The target was S100-A5, a small calcium-binding protein of the EF-hand family. Its site was a largely nonpolar surface formed by helices and a connecting loop, bordered by acidic side chains.

Target sequence: METPLEKALTTMVTTFHKYSGREGSKLTLSRKELKELIKKELCLGEMKESSIDDLMKSLDKNSDQEIDFKEYSVFLTMLCMAYNDFFLEDNK

The binder was a nanobody of 115 residues, with this starting sequence: QVQLVESGGALVQPGGSLRLSCAASGFDSIISVERWYRQAPGKEREWVAGMLAFVGPTSYEDSVKGRFTISRDDARNTVYLQMNSLKPEDTAVYYCNVSLMGSYWGQGTQVTVSS

Co-folded model of the target and the binder:
């Protein structure tokens, strides 16, 4: 029994592991894995290398060049907040 | 310190074009909501255009749709408003706004459309 919201949460978790399991540590996303996750799962098309670097810098709090699940979750939360802000503007 | 600096406002004839810039500094997040507003003398500030910077969707107030285009240069951390087919009704001070982890405003740039 899984509600739509629970399915959304499960999808976030399985998506992380789909990409983190490809190379290196299975518990973190490398730069390459993060780039692929964003490109394929968020339909953002081709991202500039500098944009990925900026994202890594903002998310990678321990500066190990890897994104753990906590950092990934913060990224998704920031996206949710941005979508909410953007779509609440009544004068759009 | 976060600073937004608009530029590009000018006096232009009806039918003309201008491109406004909003340069951001001290703001590191690549995920943001960026908007242009305008305020004519004696009127309330009104929304003109908006953009989800990282994700890409844009939206426009009906009266500028098809004439104005919001865009972004990530490398320069700069938001643009391309304004074409300008009308006297577009005369206003134009403000950029960047939000998400706070709300930040520029000081505005004057656009005057007059023959």
């Amino acid at each position: 029994m899984e509600t739509p919201l629970e399915k959304a949460l499960t999808t976030m978790v399985t998506t992380f592991h789909k990409y983190s399991g490809r190379e290196g540590s299975k518990l973190t996303l490398s730069r390459k894995e993060l780039k692929e996750l964003i490109k394929k799962e968020l339909c953002l098309g081709e991202m500039k290398e500098s944009s990925i670097d900026d994202l890594m810098k903002s998310l990678d709090k321990n500066s190990d060049q890897e994104i753990d699940f906590k950092e990934y979750s913060v990224f998704l939360t920031m996206l949710c907040m941005a979508y909410n802000d953007f779509f609440l503007e009544d004068n759009k | 310190q976060v600073q937004l600096v608009e530029s590009g406002g000018a006096l232009v004839q009806p039918g003309g074009s201008l491109r406004l810039s909003c340069a951001a500094s001290g703001f590191d997040s690549i995920i943001s909501v960026e908007r242009w507003y305008r305020q004519a003398p004696g009127k309330e500030r009104e929304w003109v255009a908006g953009m989800l910077a990282f994700v890409g969707p844009t939206s426009y107030e009906d009266s500028v749709k098809g004439r104005f285009t919001i865009s972004r240069d990530d490398a320069r951390n700069t938001v643009y408003l391309q304004m074409n087919s300008l009308k006297p009704e577009d005369t206003a001070v134009y403000y950029c706004n960047v939000s998400l982890m706070g709300s930040y405003w520029g000081q505005g740039t004057q656009v005057t459309v007059s023959s």

Residues are numbered sequentially along each chain, not by an antibody scheme. All structures and outcomes here came from computation, and none from experiment.

At the start, the binder's I30, I31 and V33 in CDR1 and L52 and F54 in CDR2 covered nonpolar target residues such as L55, F75, L79, A82 and F86. Its R35, Y37 and S99 met the target's acidic D85 and E89. Each round made replacements in the best design so far, called the reference.

In round 1 the binder received F54->D and S59->W, and its predicted affinity fell. F54 had nestled among the target's I38, L44, M47, F75 and L79, while S59 had rested on target F86. The variant could not be placed reliably. Putting a carboxylate into an oily pocket was a likely cost, though the bulky tryptophan may have contributed.

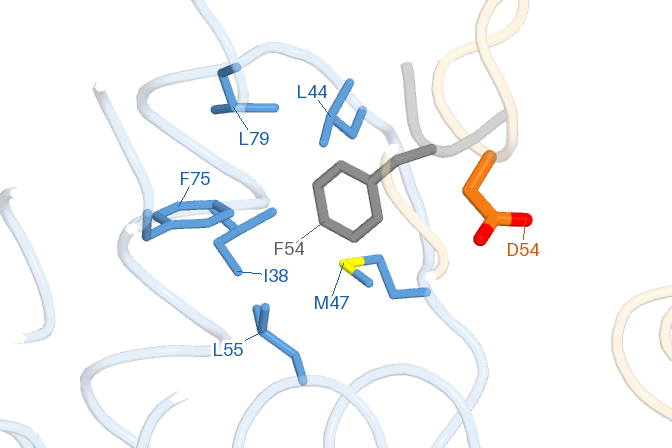
F54->D laid onto the earlier pose near target I38, L44, F75 and L79, with the old side chain gray, the new one orange and target residues blue. Dashes in these pictures mark polar contacts in a single prediction; the text follows the consensus of the predictions, so the two can differ.

In round 2, S32->G and S103->N, when placed in the reference, shifted modelled binding unfavorably. Neither serine had held a lasting contact, and the variant's position was uncertain, so contacts did not explain the loss. Glycine may have loosened CDR1.

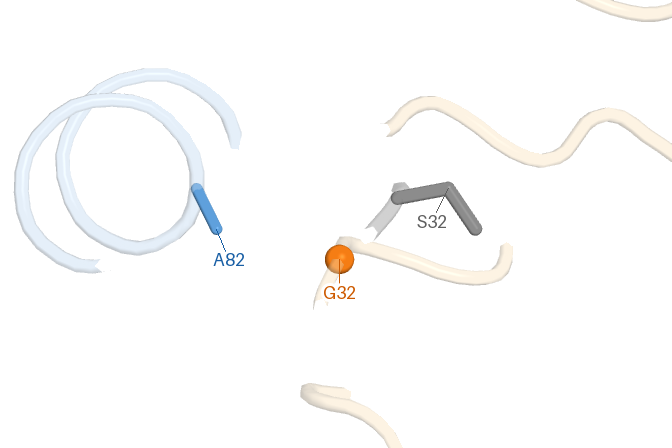
S32->G, shown with target A82.

On the prediction for round 3, A53->V and P57->L would make binding stronger, and the pair entered the reference. Binder position 53 made no sustained contact before or after, while position 57 stayed against target F86. Leucine may have fitted that ring better, or either replacement may have reshaped CDR2.

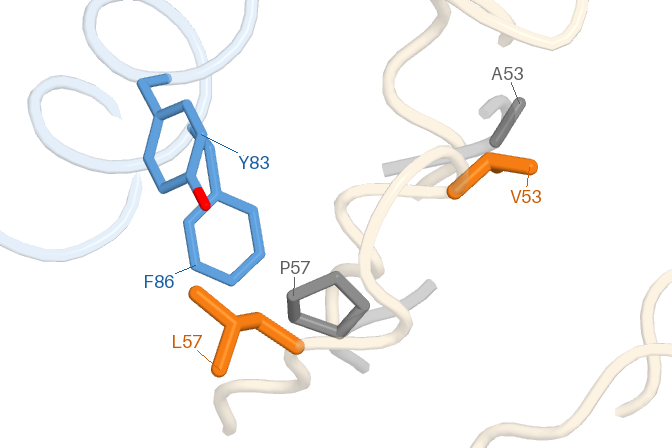
P57->L and A53->V, with target Y83 and F86.

In simulations for round 4, the variant with R35->L and L57->Y was predicted to bind far less favorably than the reference. R35 had formed a salt bridge with target D85, hydrogen-bonded to its backbone and leaned on E89. Leucine could supply neither polar bond. With no dependable model of the complex, a poor fit of tyrosine against target F86 also remained possible.

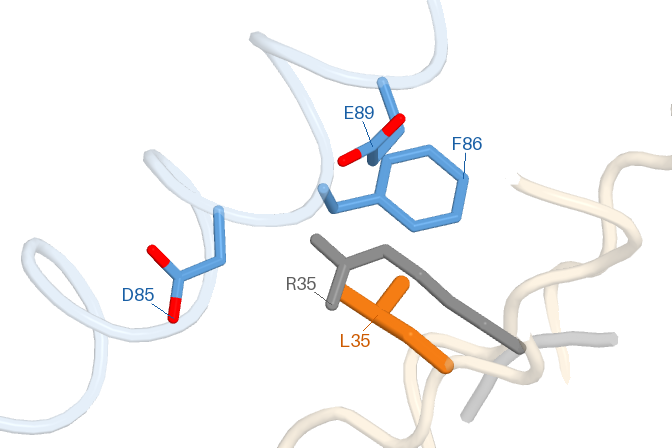
R35->L, with target D85, F86 and E89.

Round 5 tried I30->L and R35->S, and the expectation was that they weakened binding. In the reference, I30 lay against target M47; the variant had no trustworthy placement. Leucine preserved the nonpolar character there, so suspicion fell on serine, probably too short to reach target D85 as arginine had.

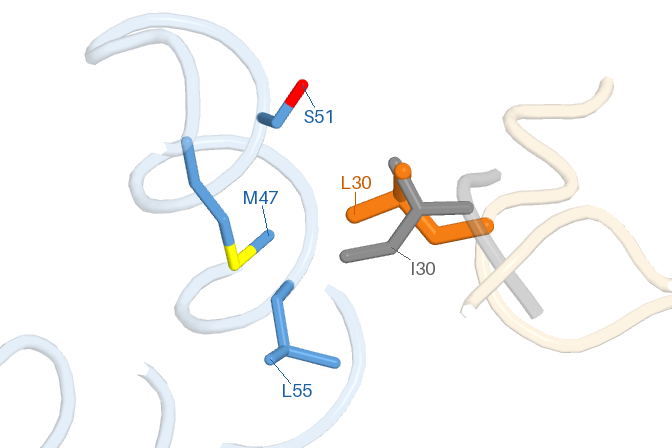
I30->L, with target M47, S51 and L55.

For round 6, our model suggested that L57->R and L100->F hardly affected recognition of the target, and neither was kept. Arginine still lay on target F86, showing that a long charged side chain could serve there. F100 reached target M78, where L100 had by then no stable contact, but the binder's V55 lost target Y83. Gain and loss may have cancelled.

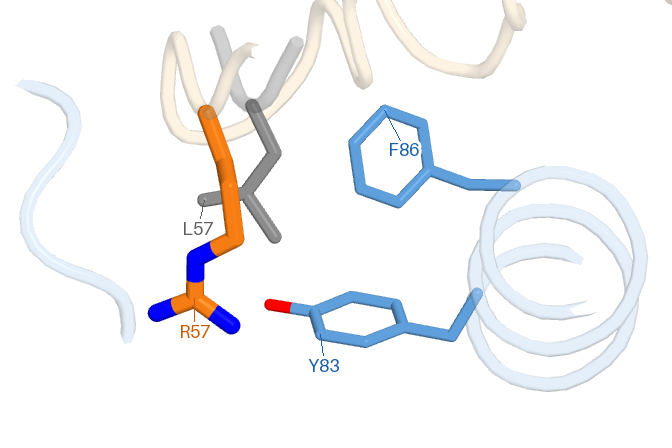
L57->R, with target Y83 and F86.

Round 7 modified the binder through V33->L and L57->F, and its computed affinity fell steeply. V33 had fitted against the target's A82, D85 and F86, and L57 had shared that F86. No convincing complex emerged. The space at binder position 33 may have been too tight for leucine, although an aromatic ring at 57 had also accompanied the large loss in round 4.

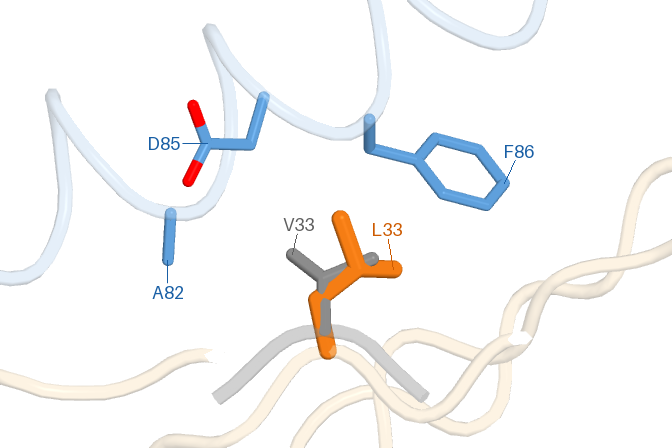
V33->L, with target A82, D85 and F86.

Placed in the reference in round 8, D28->N and L100->F left predicted binding about where it was and were not retained. The binder's D28 had sat close to the like-charged target D54. Asparagine removed that repulsion but only grazed the residue. F100 again reached target M78, again without a net benefit for the pair.

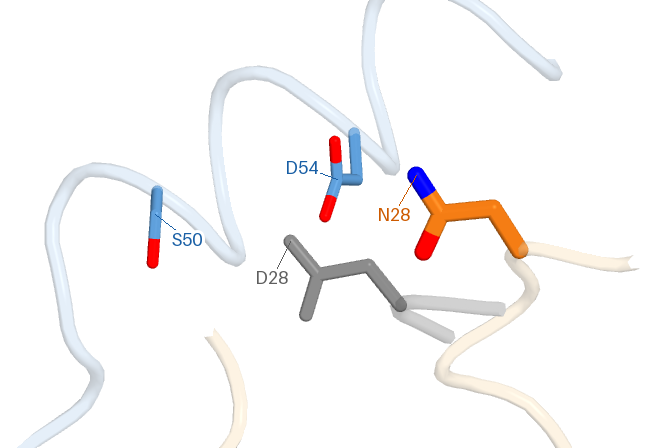
D28->N, with target S50 and D54.

According to the prediction for round 9, V33->A and G50->E would make binding much weaker. No reliable arrangement was found. Alanine presumably underfilled the space valine had occupied by the target's A82 and F86. Glutamate, replacing a glycine that had just brushed target F86, may have added unwelcome bulk and charge near the acidic border.

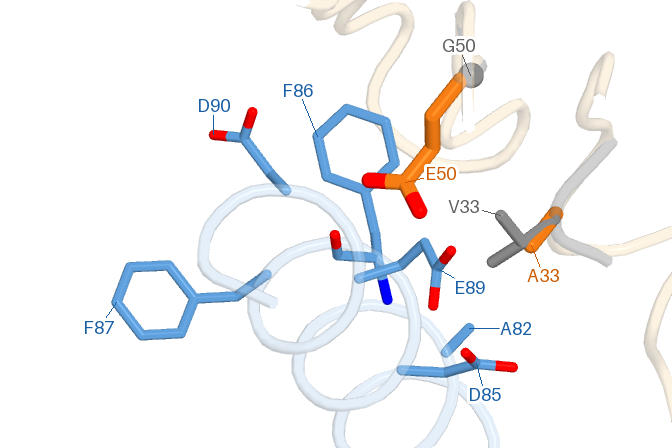
V33->A and G50->E laid onto the earlier pose, with target A82, D85, F86, E89 and D90.

Round 10 combined V53->A, L57->R, L100->E and S103->E, and this variant was predicted to bind less favorably than the reference. R57 maintained the contact with target F86, and the other positions had no persistent partner before or after. Contacts therefore gave no explanation, though two more glutamates might have been repelled by the acidic site.

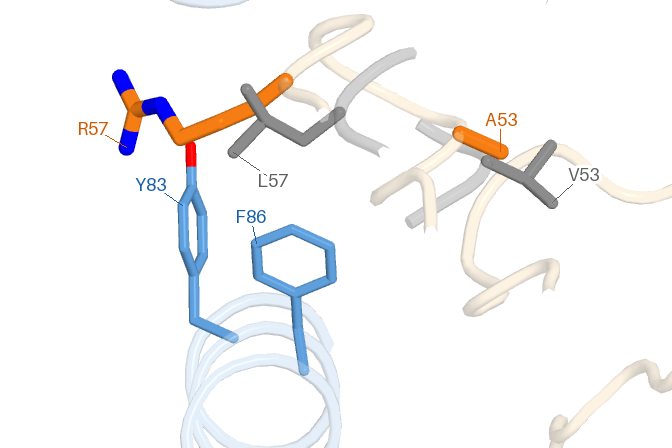
L57->R and V53->A, with target Y83 and F86.

In round 11, D28->E and V33->D were expected to weaken binding greatly. The variant settled into no clear position. Glutamate preserved the negative charge near target D54, while aspartate replaced a nonpolar contact with a charge beside target D85. Burying one acid next to another was plausibly the larger penalty.

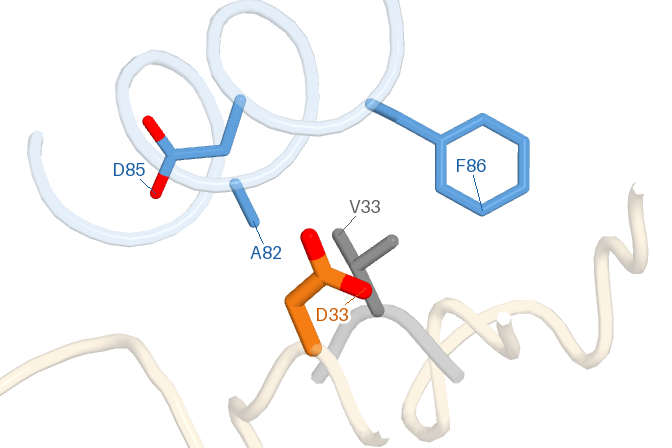
V33->D, with target A82, D85 and F86.

In round 12, our model suggested that L57->K and S99->W enhanced recognition of the target, and both joined the reference. Lysine stayed on target F86. S99 had hydrogen-bonded to target D85, whereas tryptophan spread across the target's M81, A82 and D85, and the binder's M101 gained contacts with target M78 and M81. Broader nonpolar coverage by CDR3 probably helped, as might lysine's positive charge; the two were not tested separately.

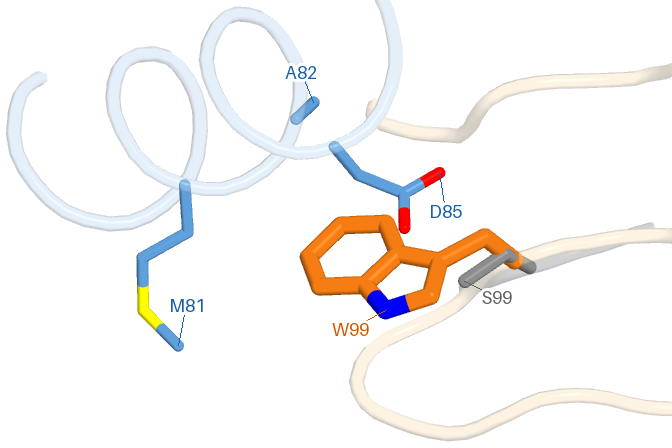
S99->W, with target M81, A82 and D85.

With R35->K and T58->R in round 13, the binder's predicted affinity held roughly steady, so the reference stood. Lysine kept the salt bridge to target D85 but lacked arginine's backbone hydrogen bond and its contact with target E89. Binder position 58 merely skimmed target F86 in either form, and M101 lost target M78. The salt bridge apparently sufficed in this setting.

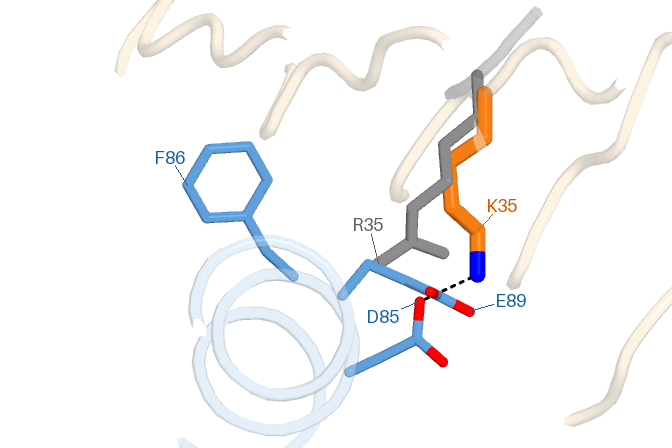
R35->K, with target D85, F86 and E89.

L52->R and V55->A, introduced in round 14, shifted modelled binding sharply for the worse. L52 had covered the target's A82, Y83 and F86, with V55 also on Y83. The variant's contacts could not be established, but a long charged side chain probably suited that nonpolar patch poorly, and alanine offered less surface than valine.

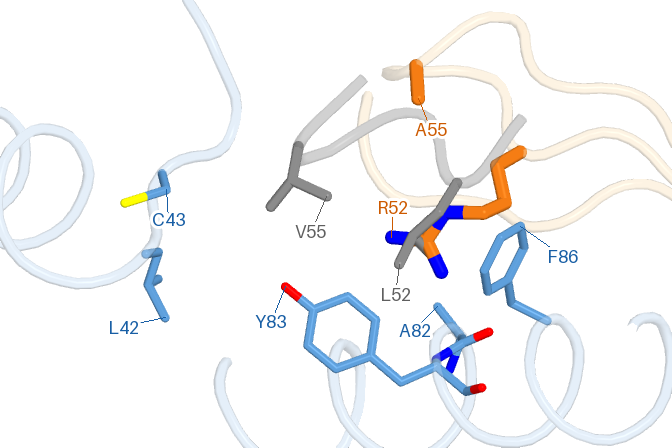
L52->R and V55->A, with target L42, C43, A82, Y83 and F86.

On the prediction for round 15, D28->Q, I30->L, R35->Y and V55->S would make binding stronger, and all four were carried forward. Q28 exchanged repulsion from target D54 for a hydrogen bond to its backbone and also touched target L55. Binder position 30 moved from the target's M47 and S51 to L55. Y35 gave up the salt bridge but hydrogen-bonded to the side chain of target D85 and the backbone of D85 and F86, while still resting on E89. A positive charge was thus dispensable there.

S55 only lightly met target Y83, on which valine had rested, and the target loop from C43 to G45. Its neighbor F54, however, gained contact with target C43 and a backbone-to-backbone hydrogen bond with G45. The smaller serine may have let the loops approach, but no single replacement could take the credit.

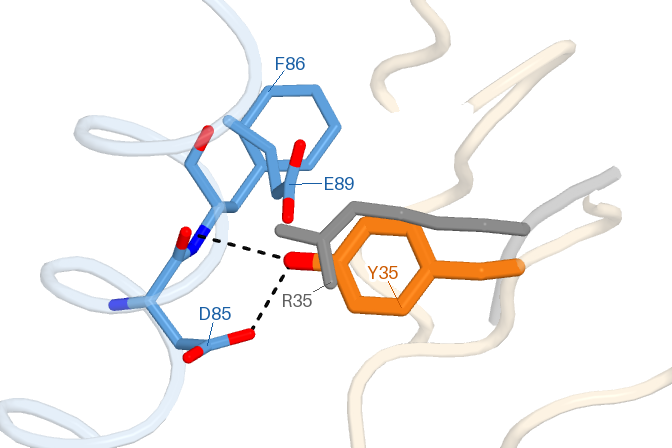
R35->Y, with target D85, F86 and E89.

When simulated in round 16, the variant carrying K57->E and L100->I was predicted to bind less favorably than the reference. Glutamate still lay on target F86, while isoleucine lost leucine's faint touch on target M78. The binder's L30 gained target M47, but Q28 lost target L55, and F54 lost its links to target C43 and G45. Those losses, or the charge reversal near an acidic surface, could have been responsible.

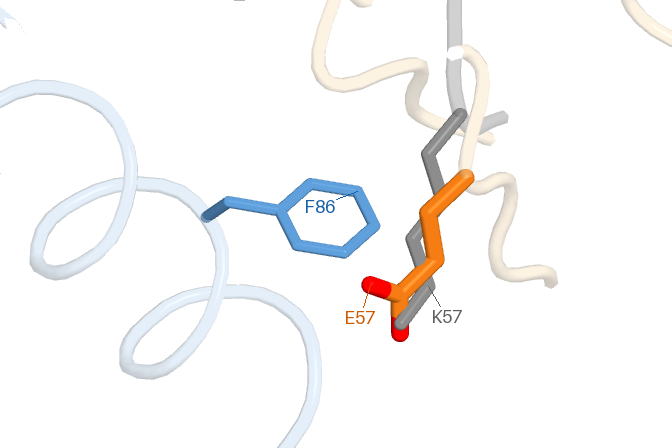
K57->E, with target F86.

For round 17, the forecast was that L30->Q and L52->V weakened binding severely. L30 had lain on target L55, and L52 on the target's A82, Y83 and F86. No credible placement resulted. Glutamine made one nonpolar contact polar, and valine may have been too short to sustain the other.

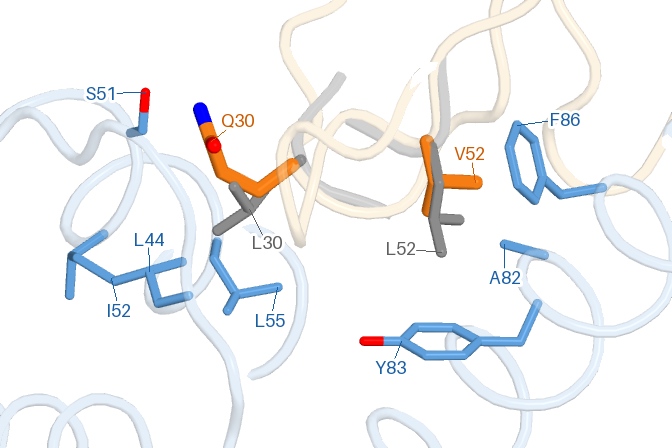
L52->V and L30->Q laid onto the earlier pose, with target L55, A82, Y83 and F86.

In round 18, our model suggested that M51->N and L100->Y improved recognition of the target, and the variant became the reference. Binder position 51 remained at the fringe of target F86, and Y100 found no regular partner where leucine had grazed target M78. Direct contacts did not explain the gain. The binder's L30 added the target's M47 and S51, hinting at an indirect adjustment of the loops.

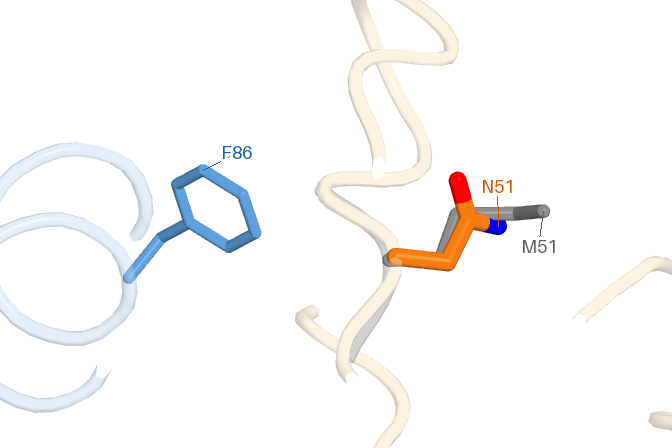
M51->N, with target F86.

That design was the best overall. It was predicted to bind far better than the start, with moderate confidence in its modelled interface. It carried D28->Q, I30->L, R35->Y, M51->N, A53->V, V55->S, P57->K (by way of leucine), S99->W and L100->Y.

Final sequence: QVQLVESGGALVQPGGSLRLSCAASGFQSLISVEYWYRQAPGKEREWVAGNLVFSGKTSYEDSVKGRFTISRDDARNTVYLQMNSLKPEDTAVYYCNVWYMGSYWGQGTQVTVSS

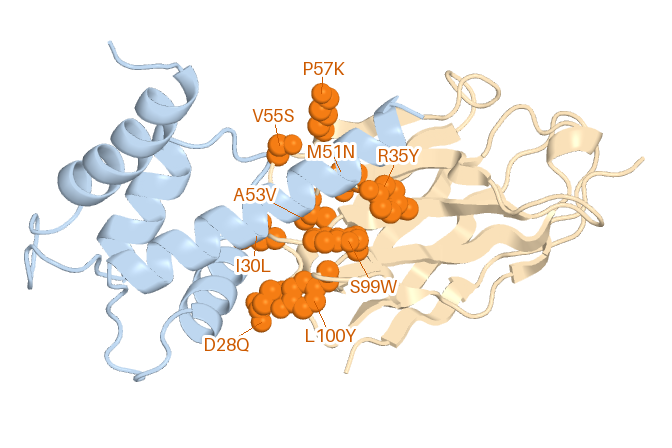
The whole final complex, with the target pale blue, the binder pale orange and side chains that differ from the start as orange spheres.

Taken together, the predictions favored a closely fitted nonpolar center. The binder's F54 occupied the pocket lined by target I38, L42, L44, F75, L79 and Y83, and its V33 and L52 covered target A82 and F86. L30 and I31 extended the coverage toward target L55 and F75, while W99 and M101 spanned target M78, M81 and A82.

Around that center, the predictions favored hydrogen-bond donors facing the target's acids. Binder position 35 suited a long donor, whether tyrosine, arginine or lysine, directed at target D85, while Y37 and S59 bonded to target E89 and D90. Neutral glutamine suited binder position 28, and leucine or the long stem of lysine suited 57, against target F86.

What they disfavored was inferred from combined replacements: charge at binder positions 33, 52 or 54, size changes at 33 or 52, a short or purely nonpolar side chain at 35, aromatic rings at 57, and additional acids facing this already acidic target.